Substitutions in a nanobody designed against an ANTAR domain-containing protein

Target, an ANTAR domain-containing protein from Pseudonocardiaceae (possibly a single domain of it): MPNESSVNGYLDEVNAALAALTETLETESGDEELLDAVCAQAVRAIPDADLASVTAIHTGRPRTAASTDDRTEEIDRAQYALGDGPCLEAARSGEIVRLSMPAADQAWPDFAATARKLGVGSYLAAPLHIDETLSGALNLFGFGDHGFRDSDSELLKLYTTVVSSSLRAARRYRDTRRLVVQLEEAMRTRGVIEQAKGILMAVHKVSADDAFRLLVTESQHSNTKLHEVASHFVHSVVSGHENRLGAVESG

Starting nanobody: QVQLVESGGGLVQAGGSLRLSCAASRRISDDYAMAWFRQAPGKEREFVAKIRLNSGSITYGDSVKGRFTISRDNAEYLVYLQMDSLKPEDTAVYYCAAPRLGVVVRLGRPSNYWGQGTQVTVSS

The site was largely acidic. It included the target's helical residues Glu13, Asp36, Asp70 and Glu73, the stretches from Val43 to Asp50 and from Ser67 to Asp69, and a loop carrying Phe143. The nanobody met it mainly through CDR2 and CDR3, while its framework residues Phe37 and Phe47 lay against Phe143. Both chains are numbered sequentially, without an antibody numbering scheme.

All structures and binding changes were predicted computationally, and none was confirmed by measurement. Each mutant was made from and compared with the reference, meaning the best design up to that point, initially the starting nanobody.

The first mutant changed serine 111 to alanine in CDR3, where the serine had no lasting contact with the target. Versus the reference, it was predicted to be much the weaker binder, and no reliable complex was obtained. The contacts did not explain this.

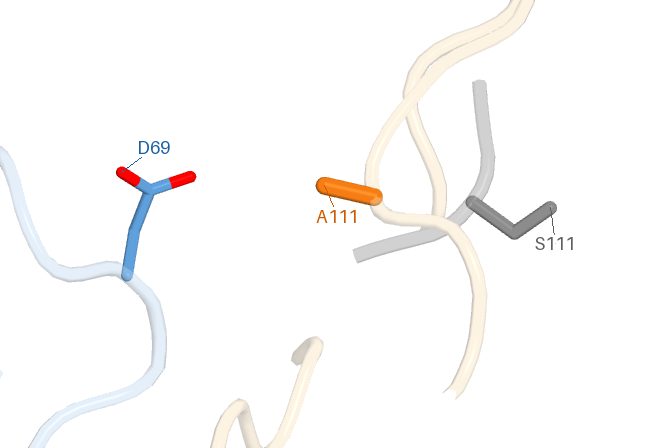
Serine 111 to alanine near target Asp69, with the old side chain gray, the new one orange and target residues blue. Throughout, dashed lines are the polar contacts of just the one model drawn; the text goes by what most predictions agree on, which may be fewer bonds.

The next mutant combined lysine 50 to methionine in CDR2 with valine 104 to histidine in CDR3. The lysine had formed a salt bridge with target Asp50, and the valine had rested against target Asp36. Under these substitutions, predicted binding was far worse, with no dependable binding mode. Methionine cannot keep the charge pair and histidine is bulkier and more polar than valine, so either could have been responsible.

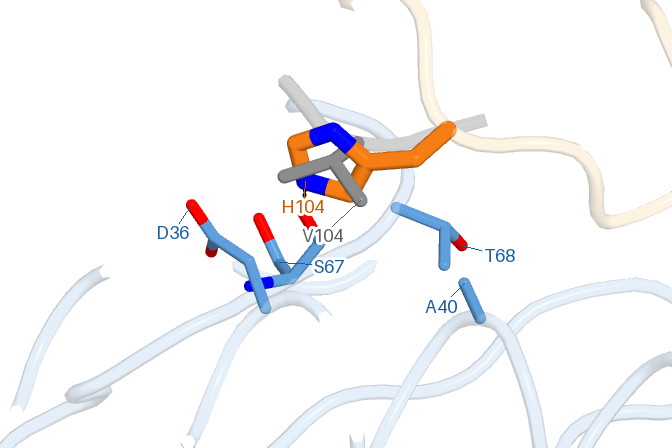
Valine 104 to histidine, with target Asp36, Ala40, Ser67 and Thr68.

Serine 55 to glycine altered a CDR2 residue that lay against target Tyr10. Carrying glycine, the nanobody was predicted to bind far worse than the reference, and its placement became uncertain. Removing the side chain may have both cost that contact and loosened the loop.

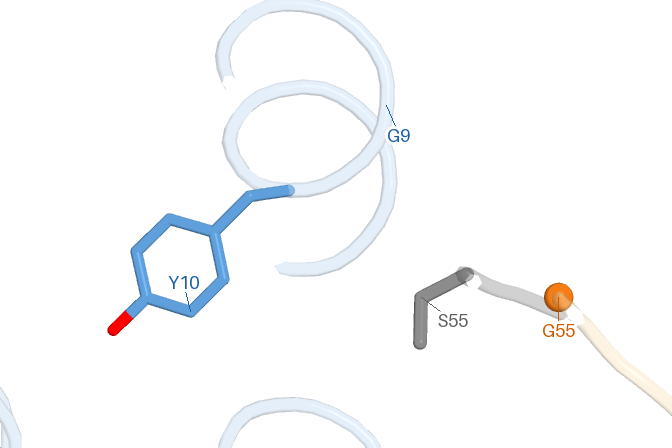
Serine 55 to glycine, with target Gly9 and Tyr10.

Serine 57 to glutamine replaced another CDR2 residue, which touched target Tyr10 and hydrogen-bonded to it. Computationally, this mutant bound very unfavorably compared with the reference, without settling into a clear position. Glutamine can also hydrogen-bond, but its longer reach perhaps did not fit where serine had.

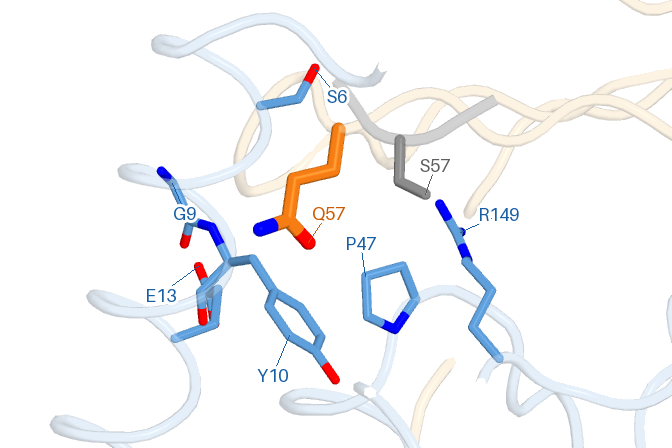
Serine 57 to glutamine, with target residues including Tyr10, Glu13, Pro47 and Arg149.

Valine 104 to glycine removed the CDR3 side chain that leaned on target Asp36. Once it was introduced, the predicted interaction weakened sharply, and the complex was poorly defined. A compact, branched residue probably filled space and steadied the loop here, which would also fit the earlier histidine mutant.

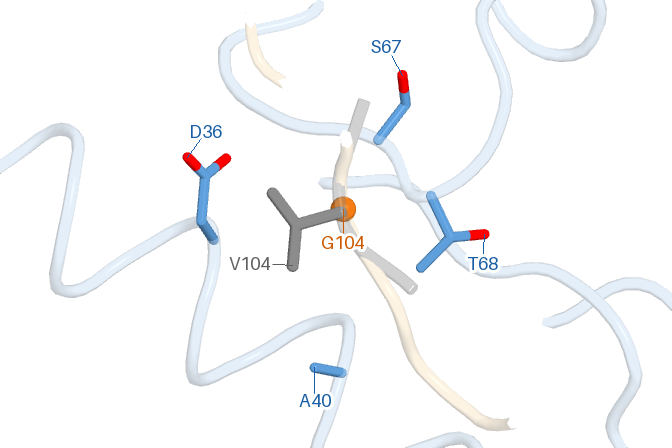
Valine 104 to glycine, with target Asp36, Ala40, Ser67 and Thr68.

Arginine 106 to proline replaced a CDR3 residue that formed salt bridges with target Glu32 and Asp36 and hydrogen bonds to the backbone of Glu32 and Ala65. Versus the reference, the mutant was expected to be a far weaker binder, and it had no trustworthy orientation. Proline offers neither charge nor hydrogen-bond donors, and may also have distorted the loop.

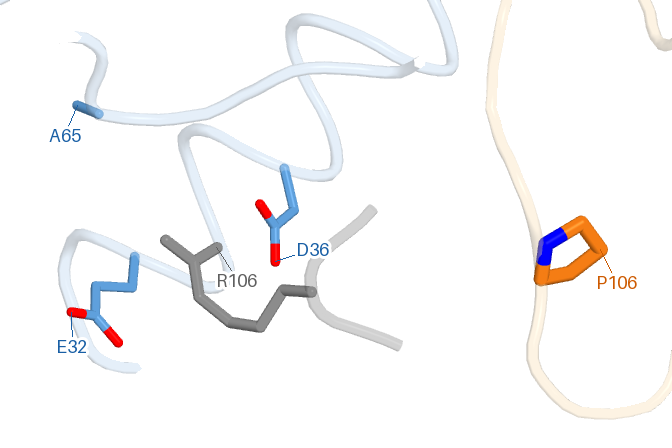
Arginine 106 to proline, overlaid on the reference complex, with target Glu32, Asp36 and Ala65.

Aspartate 31 to asparagine in CDR1 was paired with serine 57 to glycine in CDR2. The aspartate had made a salt bridge with target Arg44, and the serine a hydrogen bond with target Tyr10. Under the pair, modelled binding was much worse, and no convincing complex emerged. One substitution removed a charge and the other a hydroxyl, and their effects could not be separated.

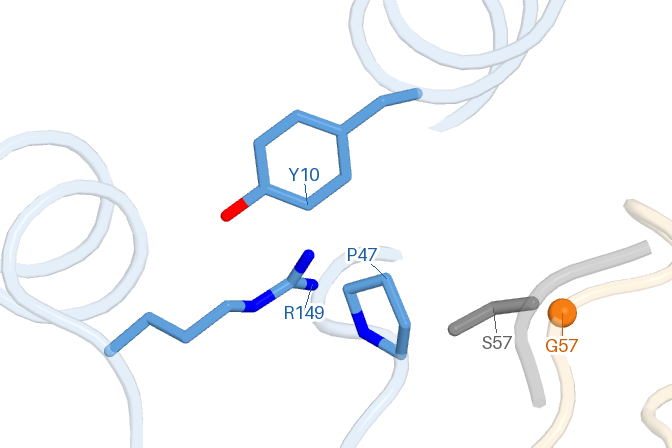
Serine 57 to glycine, with target Tyr10, Pro47 and Arg149.

Arginine 106 to isoleucine revisited the CDR3 residue that paired with target Glu32 and Asp36. Carrying isoleucine, the nanobody was computed to bind far worse than the reference, again with no reliable placement. Isoleucine lacks proline's backbone constraint, so the shared loss of a long, positive side chain among acidic residues was the likelier explanation for both.

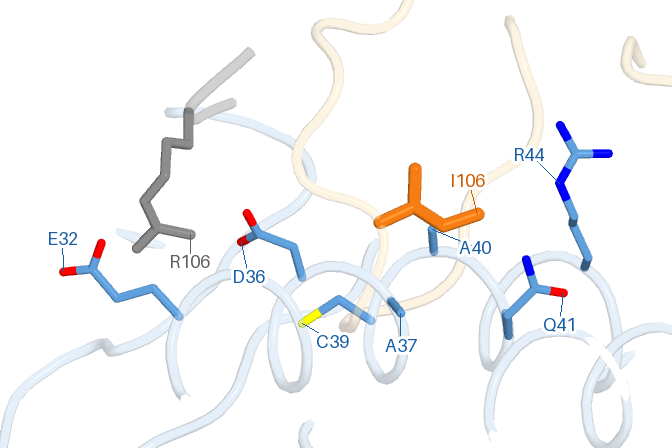
Arginine 106 to isoleucine, overlaid on the reference complex, with target residues including Glu32, Asp36 and Ala40.

Asparagine 54 to aspartate changed a CDR2 residue that hydrogen-bonded to target Glu13. Computationally, the mutant bound very unfavorably compared with the reference, and its position on the target was unresolved. The shape barely changed, but a hydrogen-bond donor became a negative charge, which Glu13 probably repelled.

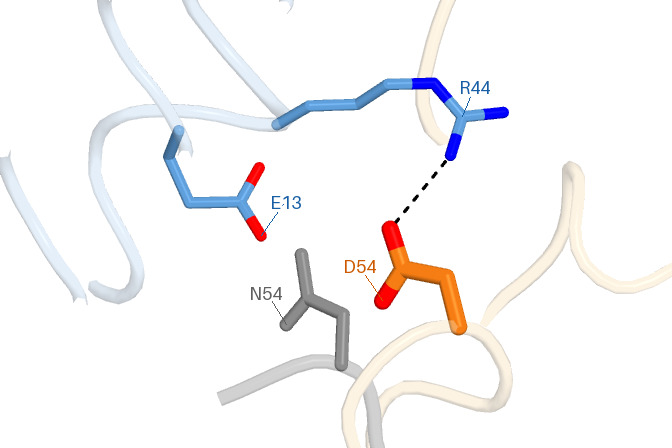
Asparagine 54 to aspartate, with target Glu13 and Arg44.

Valine 105 to arginine altered a CDR3 residue whose backbone hydrogen-bonded to that of target Ser67, and which lay against Ser67, Thr68 and Asp69. Once arginine was introduced, the predicted interaction strengthened greatly, and this mutant became the reference. The backbone bond remained, while the new side chain ran along Thr68 and Asp69 to form salt bridges with target Asp70 and Glu73. The gain plausibly came from giving this acidic patch a polar partner, which valine could not be.

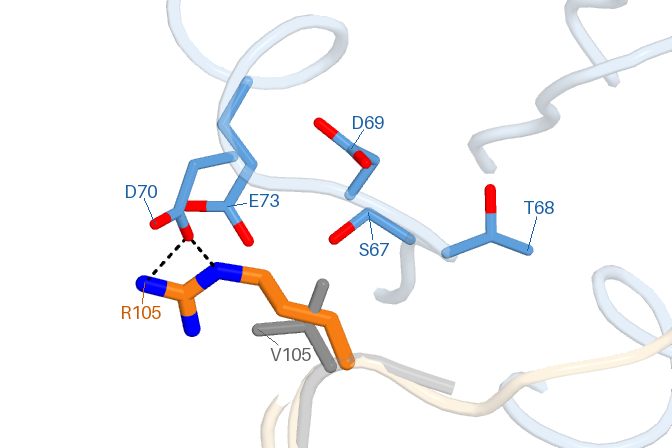
Valine 105 to arginine, with target Ser67, Thr68, Asp69, Asp70 and Glu73.

Valine 103 to isoleucine lengthened a CDR3 side chain that sat against target Thr68. Versus the new reference, the mutant was predicted to be much the weaker binder, and no well-defined complex formed in the model. That one added methylene mattered so much suggested a tight space.

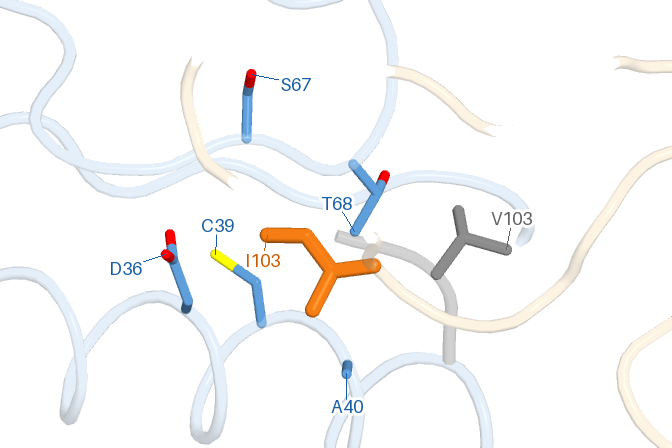
Valine 103 to isoleucine, with target Asp36, Cys39, Ala40, Ser67 and Thr68.

Serine 111 to alanine was then tried in the nanobody carrying Arg105, where the serine still had no persistent target contact. Under this substitution, predicted binding was essentially unaffected, and the reference was kept. Alanine made no regular contact either. Since the same substitution had been very costly in the starting design, Arg105 may have anchored the complex enough to tolerate it.

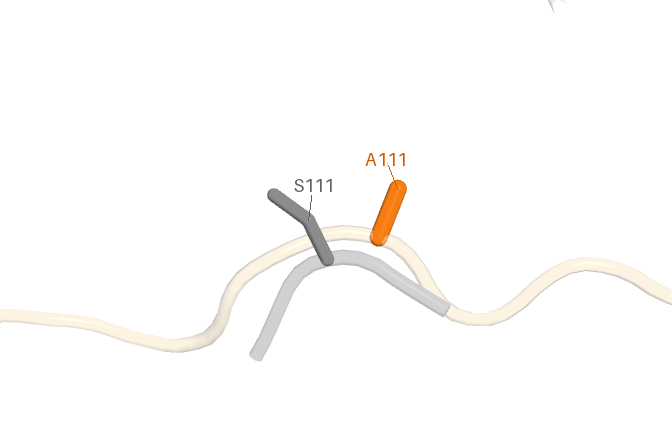
Serine 111 to alanine, with no target residue close enough to be drawn.

Arginine 52 to isoleucine in CDR2 came with glycine 102 to threonine in CDR3. The arginine had hydrogen-bonded to the target backbone at Val43, Arg44, Ile46, Pro47 and Ala49, while the glycine only grazed target Ala40, Val43 and Arg44. Carrying both, the nanobody was expected to bind far worse than the reference, and could not be placed with confidence. Isoleucine cannot donate side-chain hydrogen bonds to backbone oxygens, but crowding by threonine was also a possible cause.

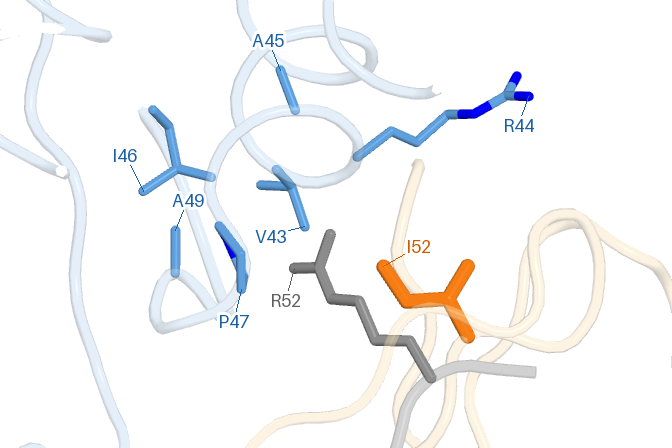
Arginine 52 to isoleucine, with target Val43 through Pro47 and Ala49.

Arginine 52 to lysine was combined with proline 99 to leucine. The arginine was bonded to that same target backbone, and the CDR3 proline had no stable target contact. Computationally, this mutant bound favorably compared with the reference, a clear if smaller gain, and it became the new reference. Lysine kept the backbone bonds to Val43, Ile46, Pro47 and Ala49, and leucine brushed target Phe143.

Nearby, the nanobody's Asn54 picked up the backbone of target Arg44, and its Ser57 settled against target Pro47. Its Lys50 gave up a bond to the Pro47 backbone and packed against target Asp50. A slimmer positive side chain may have let CDR2 seat better, or leucine may have relaxed CDR3, but neither substitution was tested alone.

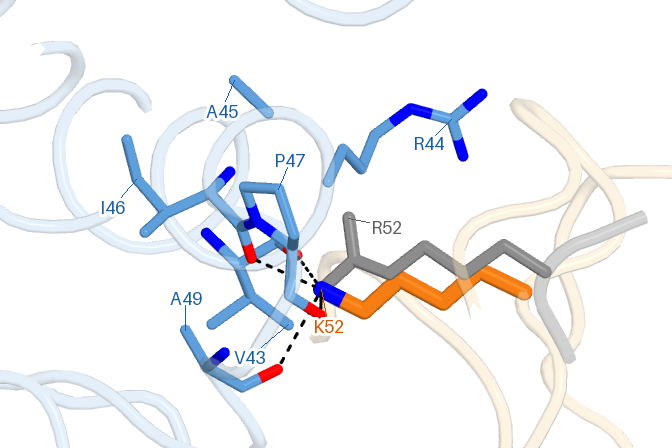
Arginine 52 to lysine, with target Val43 through Pro47 and Ala49.

Isoleucine 58 to leucine in CDR2 was paired with leucine 101 to phenylalanine in CDR3. The isoleucine had made a backbone hydrogen bond to target Arg149, and the leucine lightly touched target Val43 and Arg44. Once both were introduced, the predicted interaction persisted about unaltered, and neither was carried forward. The backbone bond survived, and phenylalanine packed more fully on Val43 and Arg44. That gain may have been offset, since the nanobody's Asp31 lost its salt bridge to Arg44 and its Phe37 lost contact with target Phe143.

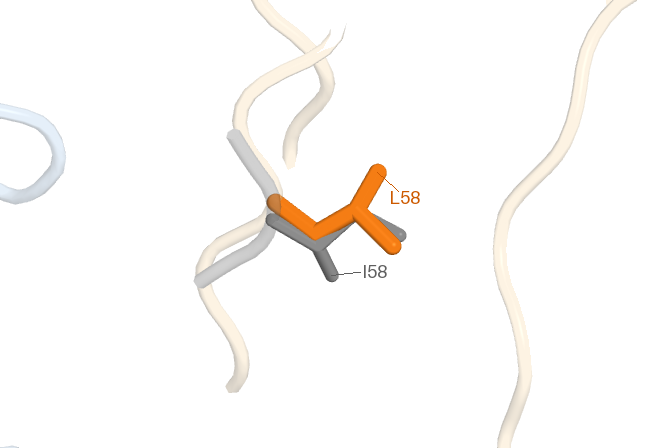
Isoleucine 58 to leucine, with no target residue close enough to be drawn.

Aspartate 30 to asparagine in CDR1 accompanied arginine 105 to threonine in CDR3. The aspartate had only skimmed target Arg44. In this reference, the arginine held the backbone bond to target Ser67, lay along Thr68 and Asp69, and formed a salt bridge with Asp70. The mutant was predicted to be about an equally good binder, so the reference stood. Asparagine stayed marginal, while threonine kept the backbone bond, lost the salt bridge and added hydrogen bonds to target Ser67 and Glu73. Threonine is shaped much like valine, which suggested that polar bonding mattered here more than charge itself, although the paired substitution left some doubt.

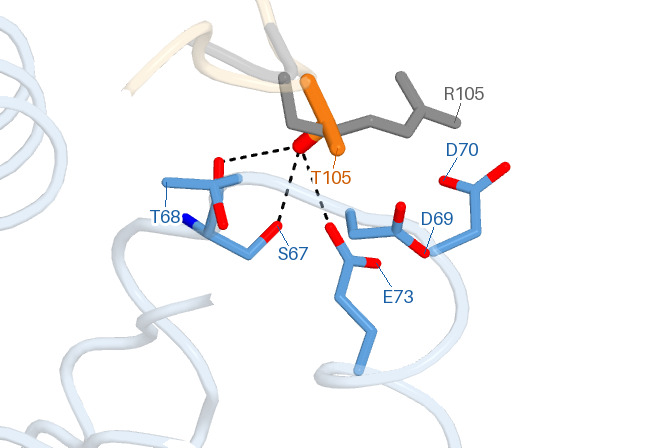
Arginine 105 to threonine, with target Ser67, Thr68, Asp69, Asp70 and Glu73.

The best design overall carried valine 105 to arginine, arginine 52 to lysine and proline 99 to leucine. It was predicted to bind far better than the starting nanobody, with a confidently modelled interface.

Final nanobody: QVQLVESGGGLVQAGGSLRLSCAASRRISDDYAMAWFRQAPGKEREFVAKIKLNSGSITYGDSVKGRFTISRDNAEYLVYLQMDSLKPEDTAVYYCAALRLGVVRRLGRPSNYWGQGTQVTVSS

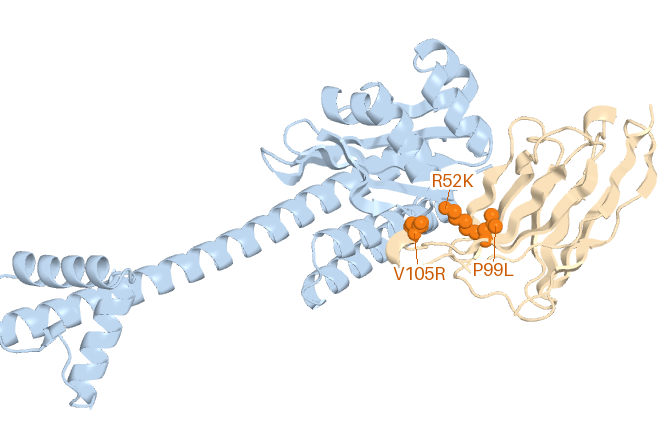
The final complex, with the target pale blue, the nanobody pale orange and the side chains that differ from the start as orange spheres.

The predictions favored a binder that met this acidic site with positive charges and hydrogen-bond donors. In CDR3, that meant Arg106 facing target Asp36, and arginine or possibly threonine at 105, with its backbone paired to target Ser67. In CDR2, it meant lysine or arginine at 52 to engage the target backbone between Val43 and Ala49, and neutral Asn54 beside target Glu13. The best design also retained salt bridges from its Lys50, Arg109 and Asp31 to target Asp50, Asp70 and Arg44, respectively, and the packing of its Phe37 and Phe47 on target Phe143.

Around those anchors, the predictions favored compact side chains on the binder: valine at 103 and 104, and serine at 55 and 57. They argued against a negative charge at 54, nonpolar residues at 106, extra bulk at 57 or 103, and glycine at 55 or 104. Most of these penalties were seen only in the starting design, and position 111 showed that a predicted penalty could depend on the rest of the binder.